# An antibody Fv against a helix-turn-helix protein

The target, a helix-turn-helix domain-containing protein from Pseudomonadota (possibly one domain of it): MSNYQDRLQAEIERVGVTHLSRKLGIARNTLYNWSEKANVPLDKLMAMGEHGLDVTYVITGNHTLPAQYSEQDIAIADSIKKLDPIIRNFIMKGLEL

The starting Fv: VH: QVQLQESGPGLVKPSETLSLTCTVSGFDMTDYSLHWVRQAPGKGLEWLGVIRSGGETNYNTPFTSRLTISVDTSKNQFSLKLSSVTAADTAVYYCARGQFFALDHWGQGTLVTVSS VL: EIVLTQSPDFQSVTPKEKVTITCRASQSVLDDLHWYQQKPDQSPKLLIKHASKLASGIPSRFSGSGSGTDFTLTINSLEAEDAATYYCQQGYGKLSTFGQGTKLEIK

Predicted starting complex, target first:
């Protein structure tokens, strides 16, 4: 389904190129090149993980989940995630989230 | 092979809601931003809005009260609803995928005419 | 709103010549400026991303430069197939806008 390069690009975009550039002290163009060529050094990938990038998702395709969530909690979240966004927003409002 | 294809009615009456669907294949839509762009006949491109990886939506300022973009990952689809349309909303509507707002793949476009 | 103003609106050009199209942003967009080509009755095609990076499959005669508010698309040796309308697009922040377009015709 998704591949390492696409997941890396998605996470860098989600966390923010400018944010990561500032936190790691590296040029924005370096982040774009890593995103495109998927050639990020491991130490830099781990550093991005310290600043909001989900390294587990990038490497494995599976998002990091907090250990305290049960299988039922995960199943509920997955079911809500699949809903029509209009219905999902209605449910989220009902739960005051 | 990355593909996007718009579908929906080609004719919409004034004051009604324009509703379009983009069906995607060849990529995981949750890893990309998904955009709608339109082009009135003989005019330039107009960016309408985006639904980002993670579900955040952002709409161009003139459309914030009328536009809804949503996604259904189980169907590999995302959609546009534009309420209260007028003749000014007649355009070719494109869906596109993006990374860092660079729109690297586009649908073929579908003409929507707003007419009585 | 960030307004992008392209120059010129229209240009008629002889093949093999160098063509320059400019895009000026009403405020800095850093390097979040992209260029598209649109031929009649076709979808736009990404040419340049992030001001200067050539998109996949795009001929090397296309190049982009600039940062901040002033950007340039260059076609080094114009081919007949390059007759099209060209758009710049900014992706800075949460919203995006397109320039008004520049139409190139072949003389």
């Amino acid at each position: 389904m998704s591949n390492y390069q696409d997941r890396l690009q998605a996470e860098i975009e989600r966390v923010g190129v400018t944010h990561l550039s500032r936190k790691l002290g590296i040029a924005r163009n370096t982040l774009y090149n890593w995103s495109e060529k998927a050639n990020v050094p491991l130490d830099k990938l781990m550093a991005m993980g310290e600043h909001g990038l989900d390294v587990t998702y990038v490497i494995t395709g599976n998002h990091t989940l907090p250990a305290q969530y049960s299988e039922q909690d995960i199943a509920i979240a997955d079911s809500i995630k699949k809903l029509d966004p209009i219905i999902r927003n209605f449910i989220m409002k009902g739960l005051e989230l | 092979q990355v593909q996007l294809q718009e579908s929906g009615p080609g004719l919409v009456k004034p004051s009604e809601t324009l509703s379009l669907t983009c069906t995607v294949s060849g990529f995981d839509m949750t890893d990309y931003s998904l955009h709608w762009v339109r082009q009135a006949p003989g005019k330039g491109l107009e960016w309408l809005g985006v639904i980002r990886s993670g579900g955040e939506t952002n709409y161009n300022t003139p459309f914030t009260s009328r536009l809804t973009i949503s996604v259904d990952t189980s169907k590999n689809q995302f959609s546009l609803k534009l309420s209260s349309v007028t003749a000014a909303d007649t355009a070719v509507y494109y869906c596109a995928r993006g990374q860092f707002f660079a729109l690297d793949h586009w649908g073929q476009g579908t003409l929507v005419t707003v007419s009585s | 709103e960030i307004v992008l103003t392209q120059s010129p609106d229209f240009q008629s050009v002889t093949p093999k010549e160098k063509v320059t199209i400019t895009c000026r942003a009403s405020q800095s967009v850093l390097d979040d400026l992209h260029w598209y080509q649109q031929k009649p009755d076709q979808s736009p095609k990404l040419l340049i991303k992030h001001a200067s990076k050539l998109a996949s499959g795009i001929p090397s005669r296309f190049s982009g430069s600039g940062s901040g508010t002033d950007f340039t698309l260059t076609i080094n040796s114009l081919e007949a197939e390059d007759a099209a309308t060209y758009y710049c697009q900014q992706g800075y922040g949460k919203l995006s806008t397109f320039g008004q377009g520049t139409k190139l015709e072949i003389k």

Binder residues are marked HC (heavy chain) or LC (light chain) and numbered sequentially along each chain. At the start, HC CDR1 lies by target Ser2, Asp6 and Ala10, while HC CDR3 reaches a helical surface around Ile12 and Val17. The LC faces target Arg28, Tyr32, Asn33 and Glu36.

Nothing here is measured in a lab: the structures are predicted, and each effect is judged by computation. Each round alters the parent sequence, meaning the best design so far, and is compared with it.

## HC CDR3 and the LC loops

Round 1: What does HC F100N with LC L30W/H50A do?

Result: The combination is expected to hurt. In the parent, HC Phe100 rests among target Gln9, Ile12, Glu13, Val17, Tyr32 and Ser35, LC Leu30 against target Arg28, and LC His50 against target Tyr32. A small, polar asparagine probably suits the phenylalanine's partly hydrophobic site poorly, but the variant cannot be placed reliably, and any of the changes could be responsible.

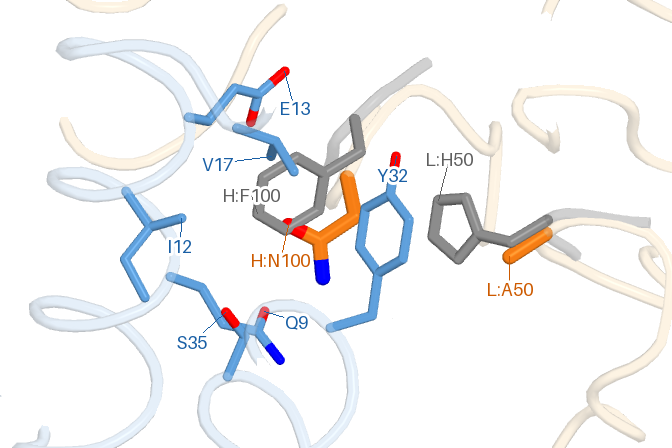
HC F100N and LC H50A are overlaid on the parent's pose near target Ile12, Val17 and Tyr32, with old side chains gray, new ones orange and target residues blue. Throughout, dashed lines are the polar contacts of just the one model drawn; the text follows the consensus of the predictions, so the two can differ.

Round 2: How about HC F101V with LC L30P/H50F?

Result: These changes are also expected to hurt. HC Phe101 only grazes target Glu13, whereas the LC positions lean on target Arg28 and Tyr32. Proline might distort its loop, though there is no dependable model of the complex to check.

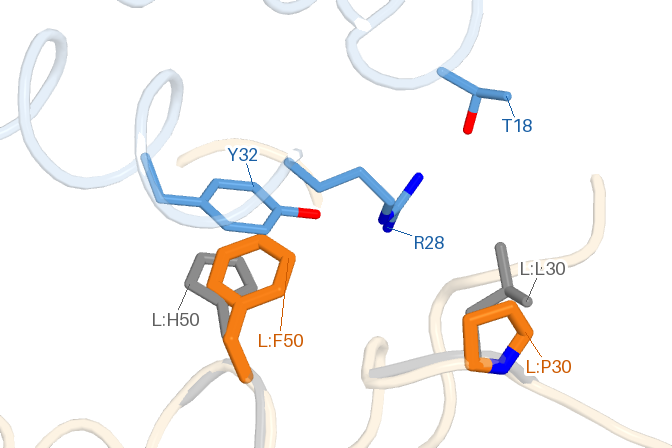
LC L30P/H50F is overlaid on the parent's pose beside target Thr18, Arg28 and Tyr32.

## HC CDR2 and the LC contact surface

Round 3: What happens with HC G54W?

Result: It is expected to help greatly, and the variant becomes the parent sequence. Glycine makes no lasting contact, but tryptophan lies against target Glu13 and Arg14, and nearby HC Arg52 gains a salt bridge to Glu13. The broad ring plausibly covers the hydrocarbon stems of these charged side chains and settles the loop against their helix.

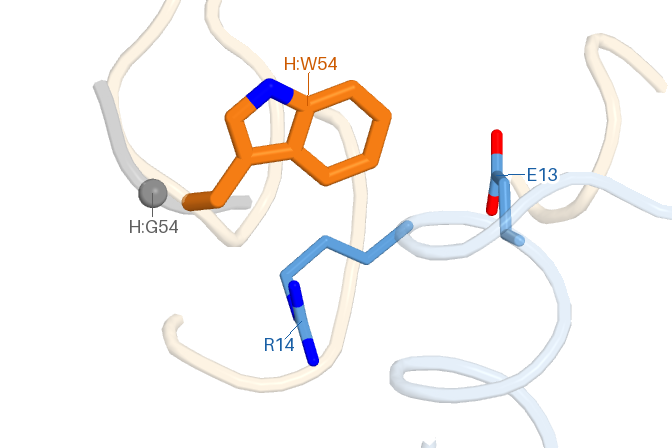
HC G54W is shown with target Glu13 and Arg14.

Round 4: How does LC L30Q/H50T fare?

Result: The pair is expected to hurt badly. It replaces the leucine against target Arg28 with a polar amide, and the ring against target Tyr32 with a short side chain. Poorer packing is a reasonable guess, but the variant's placement is uncertain.

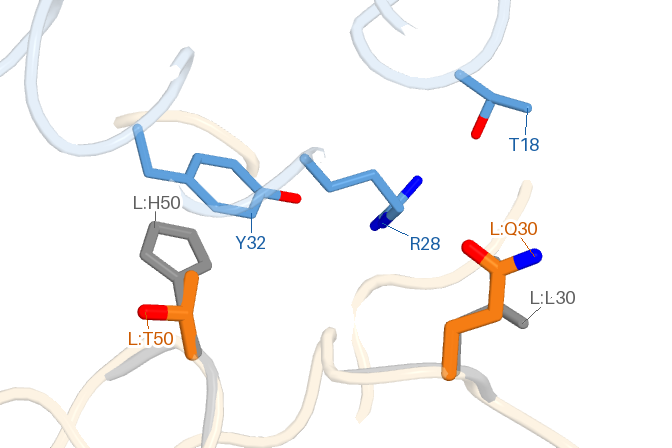
LC L30Q/H50T is set on the parent's pose near target Thr18, Arg28 and Tyr32.

Round 5: What follows from HC S53E with LC D31Y/K49H?

Result: This set is expected to hurt severely. HC Ser53 scarcely reaches target Ala10, but LC Asp31 and LC Lys49 form salt bridges with target Arg28 and Glu36, respectively. No convincing complex emerges for the variant, perhaps because those complementary charges are gone.

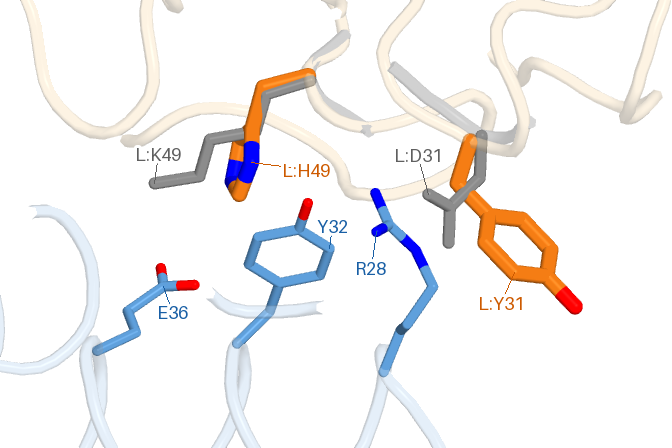
LC D31Y/K49H is set on the parent's pose with target Arg28, Tyr32 and Glu36.

## The LC polar contacts and HC position 31

Round 6: What is the effect of HC F101M with LC K53R?

Result: Together they are expected to help, and both enter the parent sequence. HC Met101 grazes target Glu13 just as phenylalanine does. LC Arg53 keeps lysine's hydrogen bond to target Asn33 and salt bridge to Glu36, while adding a hydrogen bond to Asn29 and packing against Tyr32. LC His50 also gains a hydrogen bond to that tyrosine. Arginine's flat, donor-rich tip seems the likelier source of the gain, although it is not tested alone. Elsewhere, HC Asp31 now sits near the like charge of target Asp6.

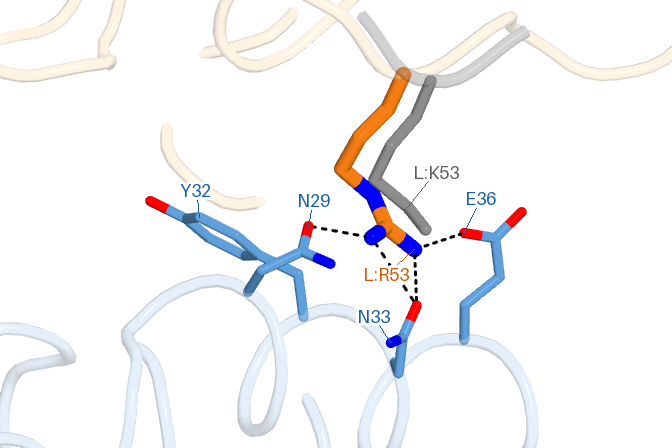
LC K53R appears with target Asn29, Tyr32, Asn33 and Glu36.

Round 7: What does LC D31G do on its own?

Result: It is expected to hurt. Aspartate lies against target Arg28 and pairs with its charge, while glycine hardly reaches it. The hydrogen bond from LC His50 to target Tyr32 also disappears. This single change suggests that the acid is useful, though added loop flexibility could contribute.

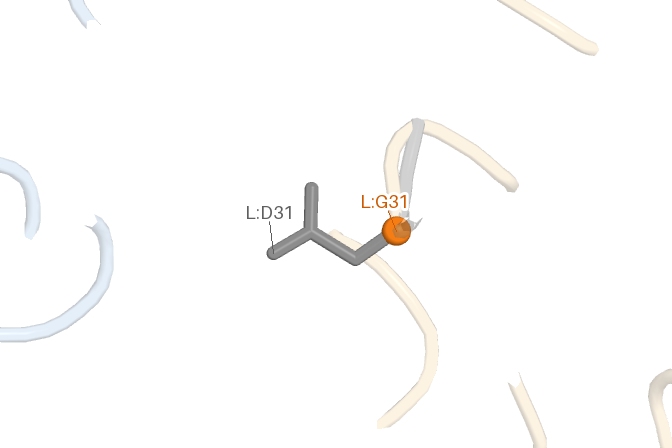
LC D31G is shown with the parent laid onto the variant's pose and no target residue near enough to draw.

Round 8: Where does LC L30F/R53K lead?

Result: These changes are expected to hurt. Despite its size, LC Phe30 makes less contact with target Arg28 than leucine does. LC Lys53 retains only the hydrogen bond to target Asn33, and LC His50 loses its bond to target Tyr32. Both changed positions give up contacts, so the cost may be shared.

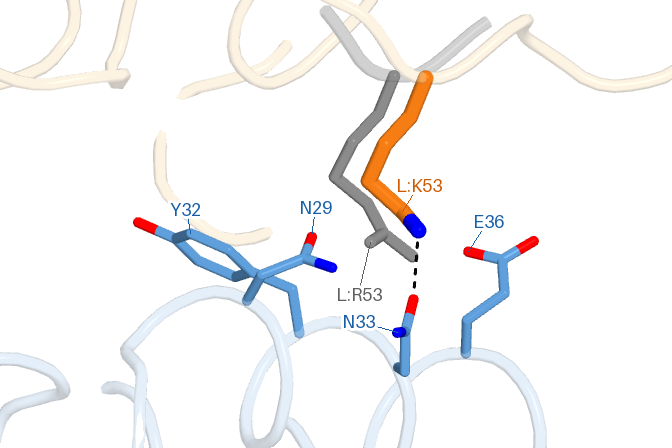
LC R53K is drawn among target Asn29, Tyr32, Asn33 and Glu36.

Round 9: What about HC D31E with LC H50V/R53M?

Result: The trio is expected to hurt. HC Glu31 preserves hydrogen bonds to target Ser2 and Tyr57 but still holds a negative charge near Asp6. LC Val50 touches target Tyr32 without hydrogen bonding, and LC Met53 merely rests against target Glu36. The loss of arginine's polar network, which methionine cannot supply, is a plausible cause.

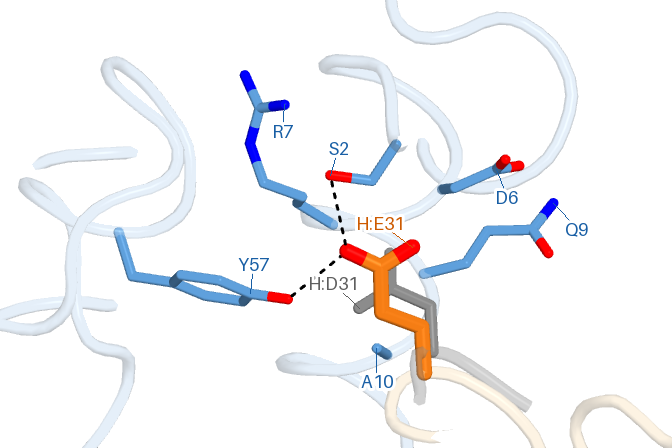
HC D31E appears with target Ser2, Asp6, Arg7, Gln9, Ala10 and Tyr57.

Round 10: How does HC D31G with LC D31N compare?

Result: This pairing is expected to hurt. HC Gly31 keeps only a backbone hydrogen bond to target Gln9. LC Asn31 trades the salt bridge for hydrogen bonds to target Arg28 and Asn29, while LC His50 and LC Arg53 lose their respective bonds to target Tyr32 and Asn29. These losses apparently outweigh any benefit from removing the acid near target Asp6, or from HC Asp28 now touching target Met1.

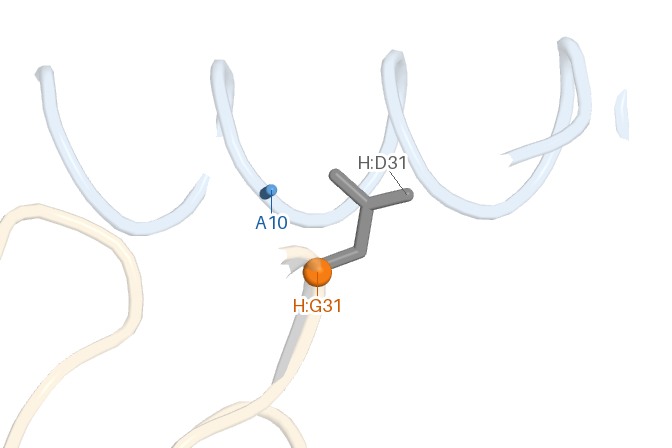
HC D31G is shown by target Ala10, with the parent laid onto the variant's pose.

Round 11: What comes of LC D31Y/H50F/R53Y?

Result: It is expected to hurt a great deal. The aromatic replacements remove the charges that pair with target Arg28 and Glu36, along with the group that hydrogen bonds to Tyr32 from LC position 50. Bulk is probably a poor substitute for charge here, but the variant has no trustworthy placement to inspect.

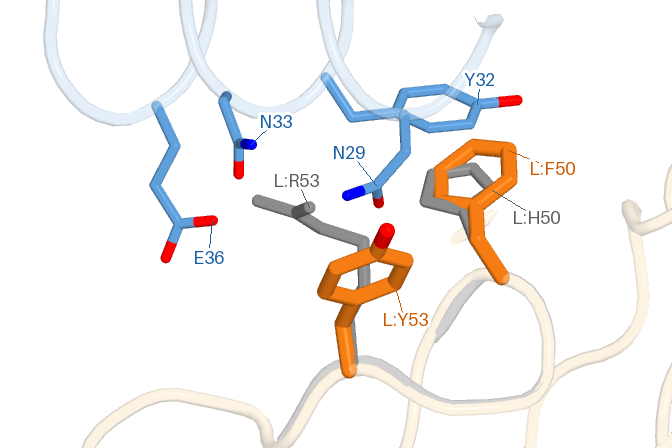
LC H50F/R53Y is overlaid on the parent's pose by target Asn29, Tyr32, Asn33 and Glu36.

## Around target Glu13

Round 12: What does HC W54Y/Q99R bring?

Result: It is expected to make little difference, so the parent sequence stays. HC Tyr54 lies against target Arg14 but lacks tryptophan's contact with Glu13. HC Arg99 keeps glutamine's contacts with target Gln9 and adds a salt bridge to Glu13 and a hydrogen bond to the Asp6 backbone. HC Asp31 loses contact with target Arg7 and Gln9, but also escapes the charge of Asp6. Gains and losses may cancel.

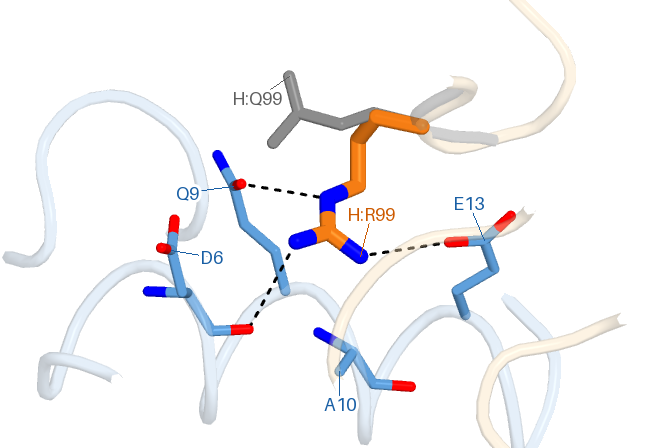
HC Q99R is drawn with target Asp6, Gln9, Ala10 and Glu13.

Round 13: How does HC R52Q with LC R53K turn out?

Result: The two are expected to hurt sharply. Neutral HC Gln52 cannot keep the salt bridge to target Glu13 and only brushes it. LC Lys53 holds target Asn33 and Glu36 but lets go of Asn29 and Tyr32, and the LC His50 hydrogen bond is lost. Either missing arginine could contribute.

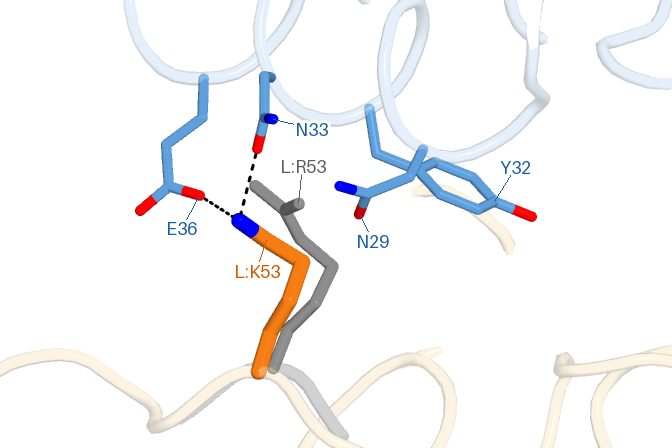
LC R53K is shown beside target Asn29, Tyr32, Asn33 and Glu36.

Round 14: And HC R52Y alone?

Result: This change is expected to hurt greatly. Tyrosine makes only a glancing contact with target Glu13, where arginine forms a salt bridge, and LC His50 again loses its bond to target Tyr32. Together with round 13, this suggests that HC position 52 favors a long, positive side chain.

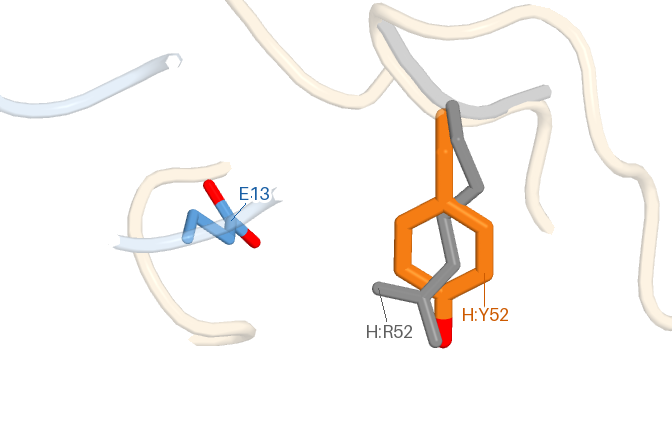
HC R52Y appears next to target Glu13.

Round 15: What happens with HC F100L and LC L30F/D31K?

Result: They are expected to hurt severely. Leucine removes the ring seated among target Ile12, Val17 and Tyr32, while the LC changes put extra bulk and a positive charge beside target Arg28. Lost packing and repulsion are both plausible, but the modelled complex is too uncertain to show either.

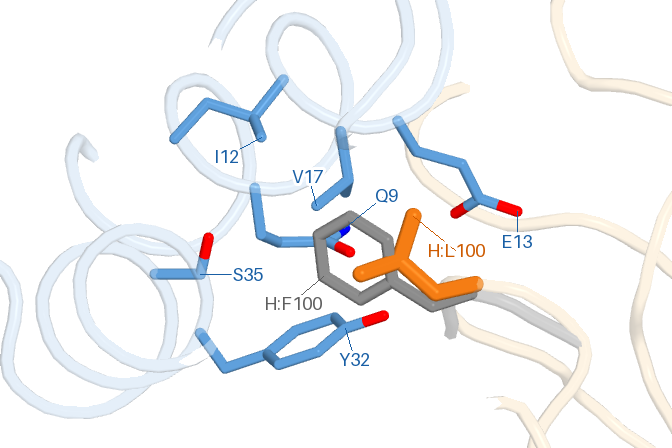
HC F100L is set on the parent's pose among target Gln9, Ile12, Glu13, Val17, Tyr32 and Ser35.

## Opposite target Asp6 and Tyr32

Round 16: What is the effect of HC D31V/Y32R/W54Y?

Result: The set is expected to help, and all three changes join the parent sequence. HC Val31 gives up hydrogen bonds to target Ser2 and Tyr57, yet fits against Ser2, Asp6 and Ala10 and keeps the backbone bond to Gln9. HC Arg32 loses tyrosine's contacts with target Asp6 and just skims Gln9, while HC Tyr54 rests on target Arg14. Elsewhere, HC Asp28 meets target Met1, LC Asp31 gains a hydrogen bond to target Tyr32, and HC Phe100 leaves target Gln9.

Valine may relieve the repulsion that aspartate and glutamate bring while preserving packing that glycine lacks. The gain, however, can be credited only to the whole set.

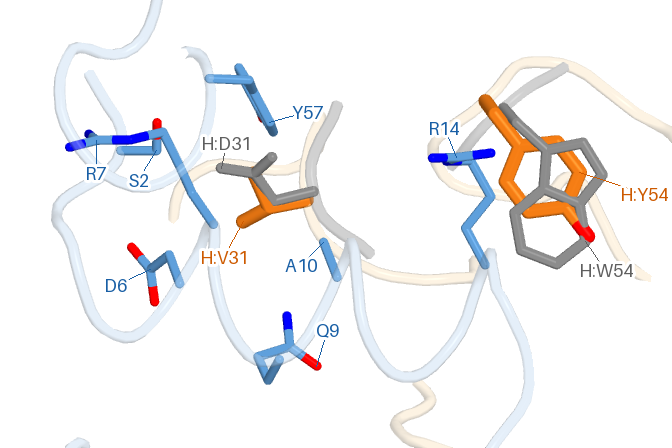
HC D31V/W54Y is shown with target residues including Ser2, Asp6, Ala10 and Arg14.

Round 17: What does LC H50V do on its own?

Result: It is expected to be roughly neutral and is not carried forward. Valine still sits against target Tyr32, suggesting that histidine's hydrogen bond is dispensable. Also lost are the HC Val31 backbone bond to target Gln9, LC Asp31 packing against target Arg28, and the HC Arg52 salt bridge. The contacts do not explain why this costs so little, and the bridge may be only part of that arginine's value.

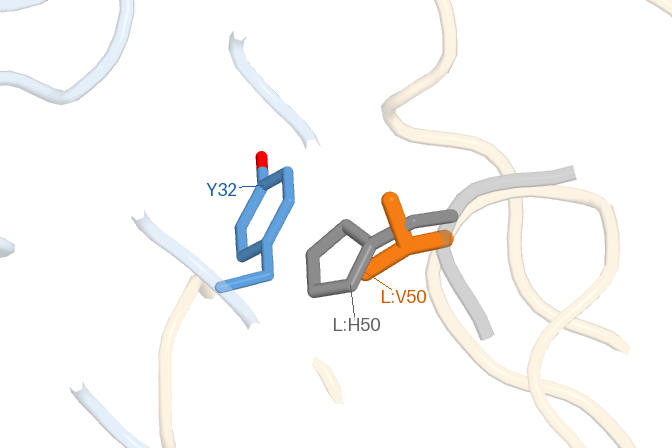
LC H50V is drawn against target Tyr32.

## The whole interface

The best design comes from round 16 and carries HC D31V/Y32R/G54Y/F101M with LC K53R. Its interface is modelled with confidence and predicted to be far better than the starting one.

Its sequence: VH: QVQLQESGPGLVKPSETLSLTCTVSGFDMTVRSLHWVRQAPGKGLEWLGVIRSYGETNYNTPFTSRLTISVDTSKNQFSLKLSSVTAADTAVYYCARGQFMALDHWGQGTLVTVSS VL: EIVLTQSPDFQSVTPKEKVTITCRASQSVLDDLHWYQQKPDQSPKLLIKHASRLASGIPSRFSGSGSGTDFTLTINSLEAEDAATYYCQQGYGKLSTFGQGTKLEIK

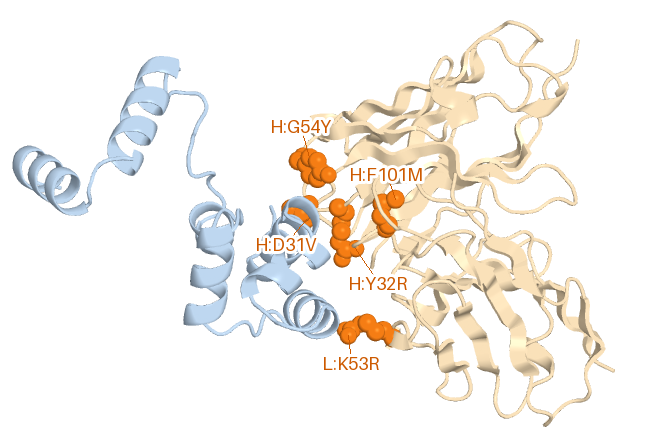
The final complex shows the target in pale blue and the binder in pale orange, with side chains that differ from the start as orange spheres.

What does this target want from a binder?

The clearest predicted preferences lie in HC CDR2: arginine at position 52, facing target Glu13, and an aromatic ring at position 54, against target Arg14. Tryptophan has support as a single change, and tyrosine serves in combination. The predictions also favor keeping HC Phe100 by target Ile12, Val17 and Tyr32, and a small nonpolar side chain at HC position 31 near target Asp6, though both conclusions rest on combined changes.

On the LC, the favored designs match charges: Asp31 and Asp32 face target Arg28, while LC Lys49 and Arg53 face target Glu36. Of these, only LC Asp31 is tested alone. LC Leu30 supplies packing, and LC position 50 accepts histidine or valine.

The predictions argue against removing LC Asp31 or HC Arg52, shrinking HC Phe100, or trading the LC's charged contacts for aromatic bulk. Extra polar contacts alone, such as those of HC Arg99, do not guarantee a better predicted interface.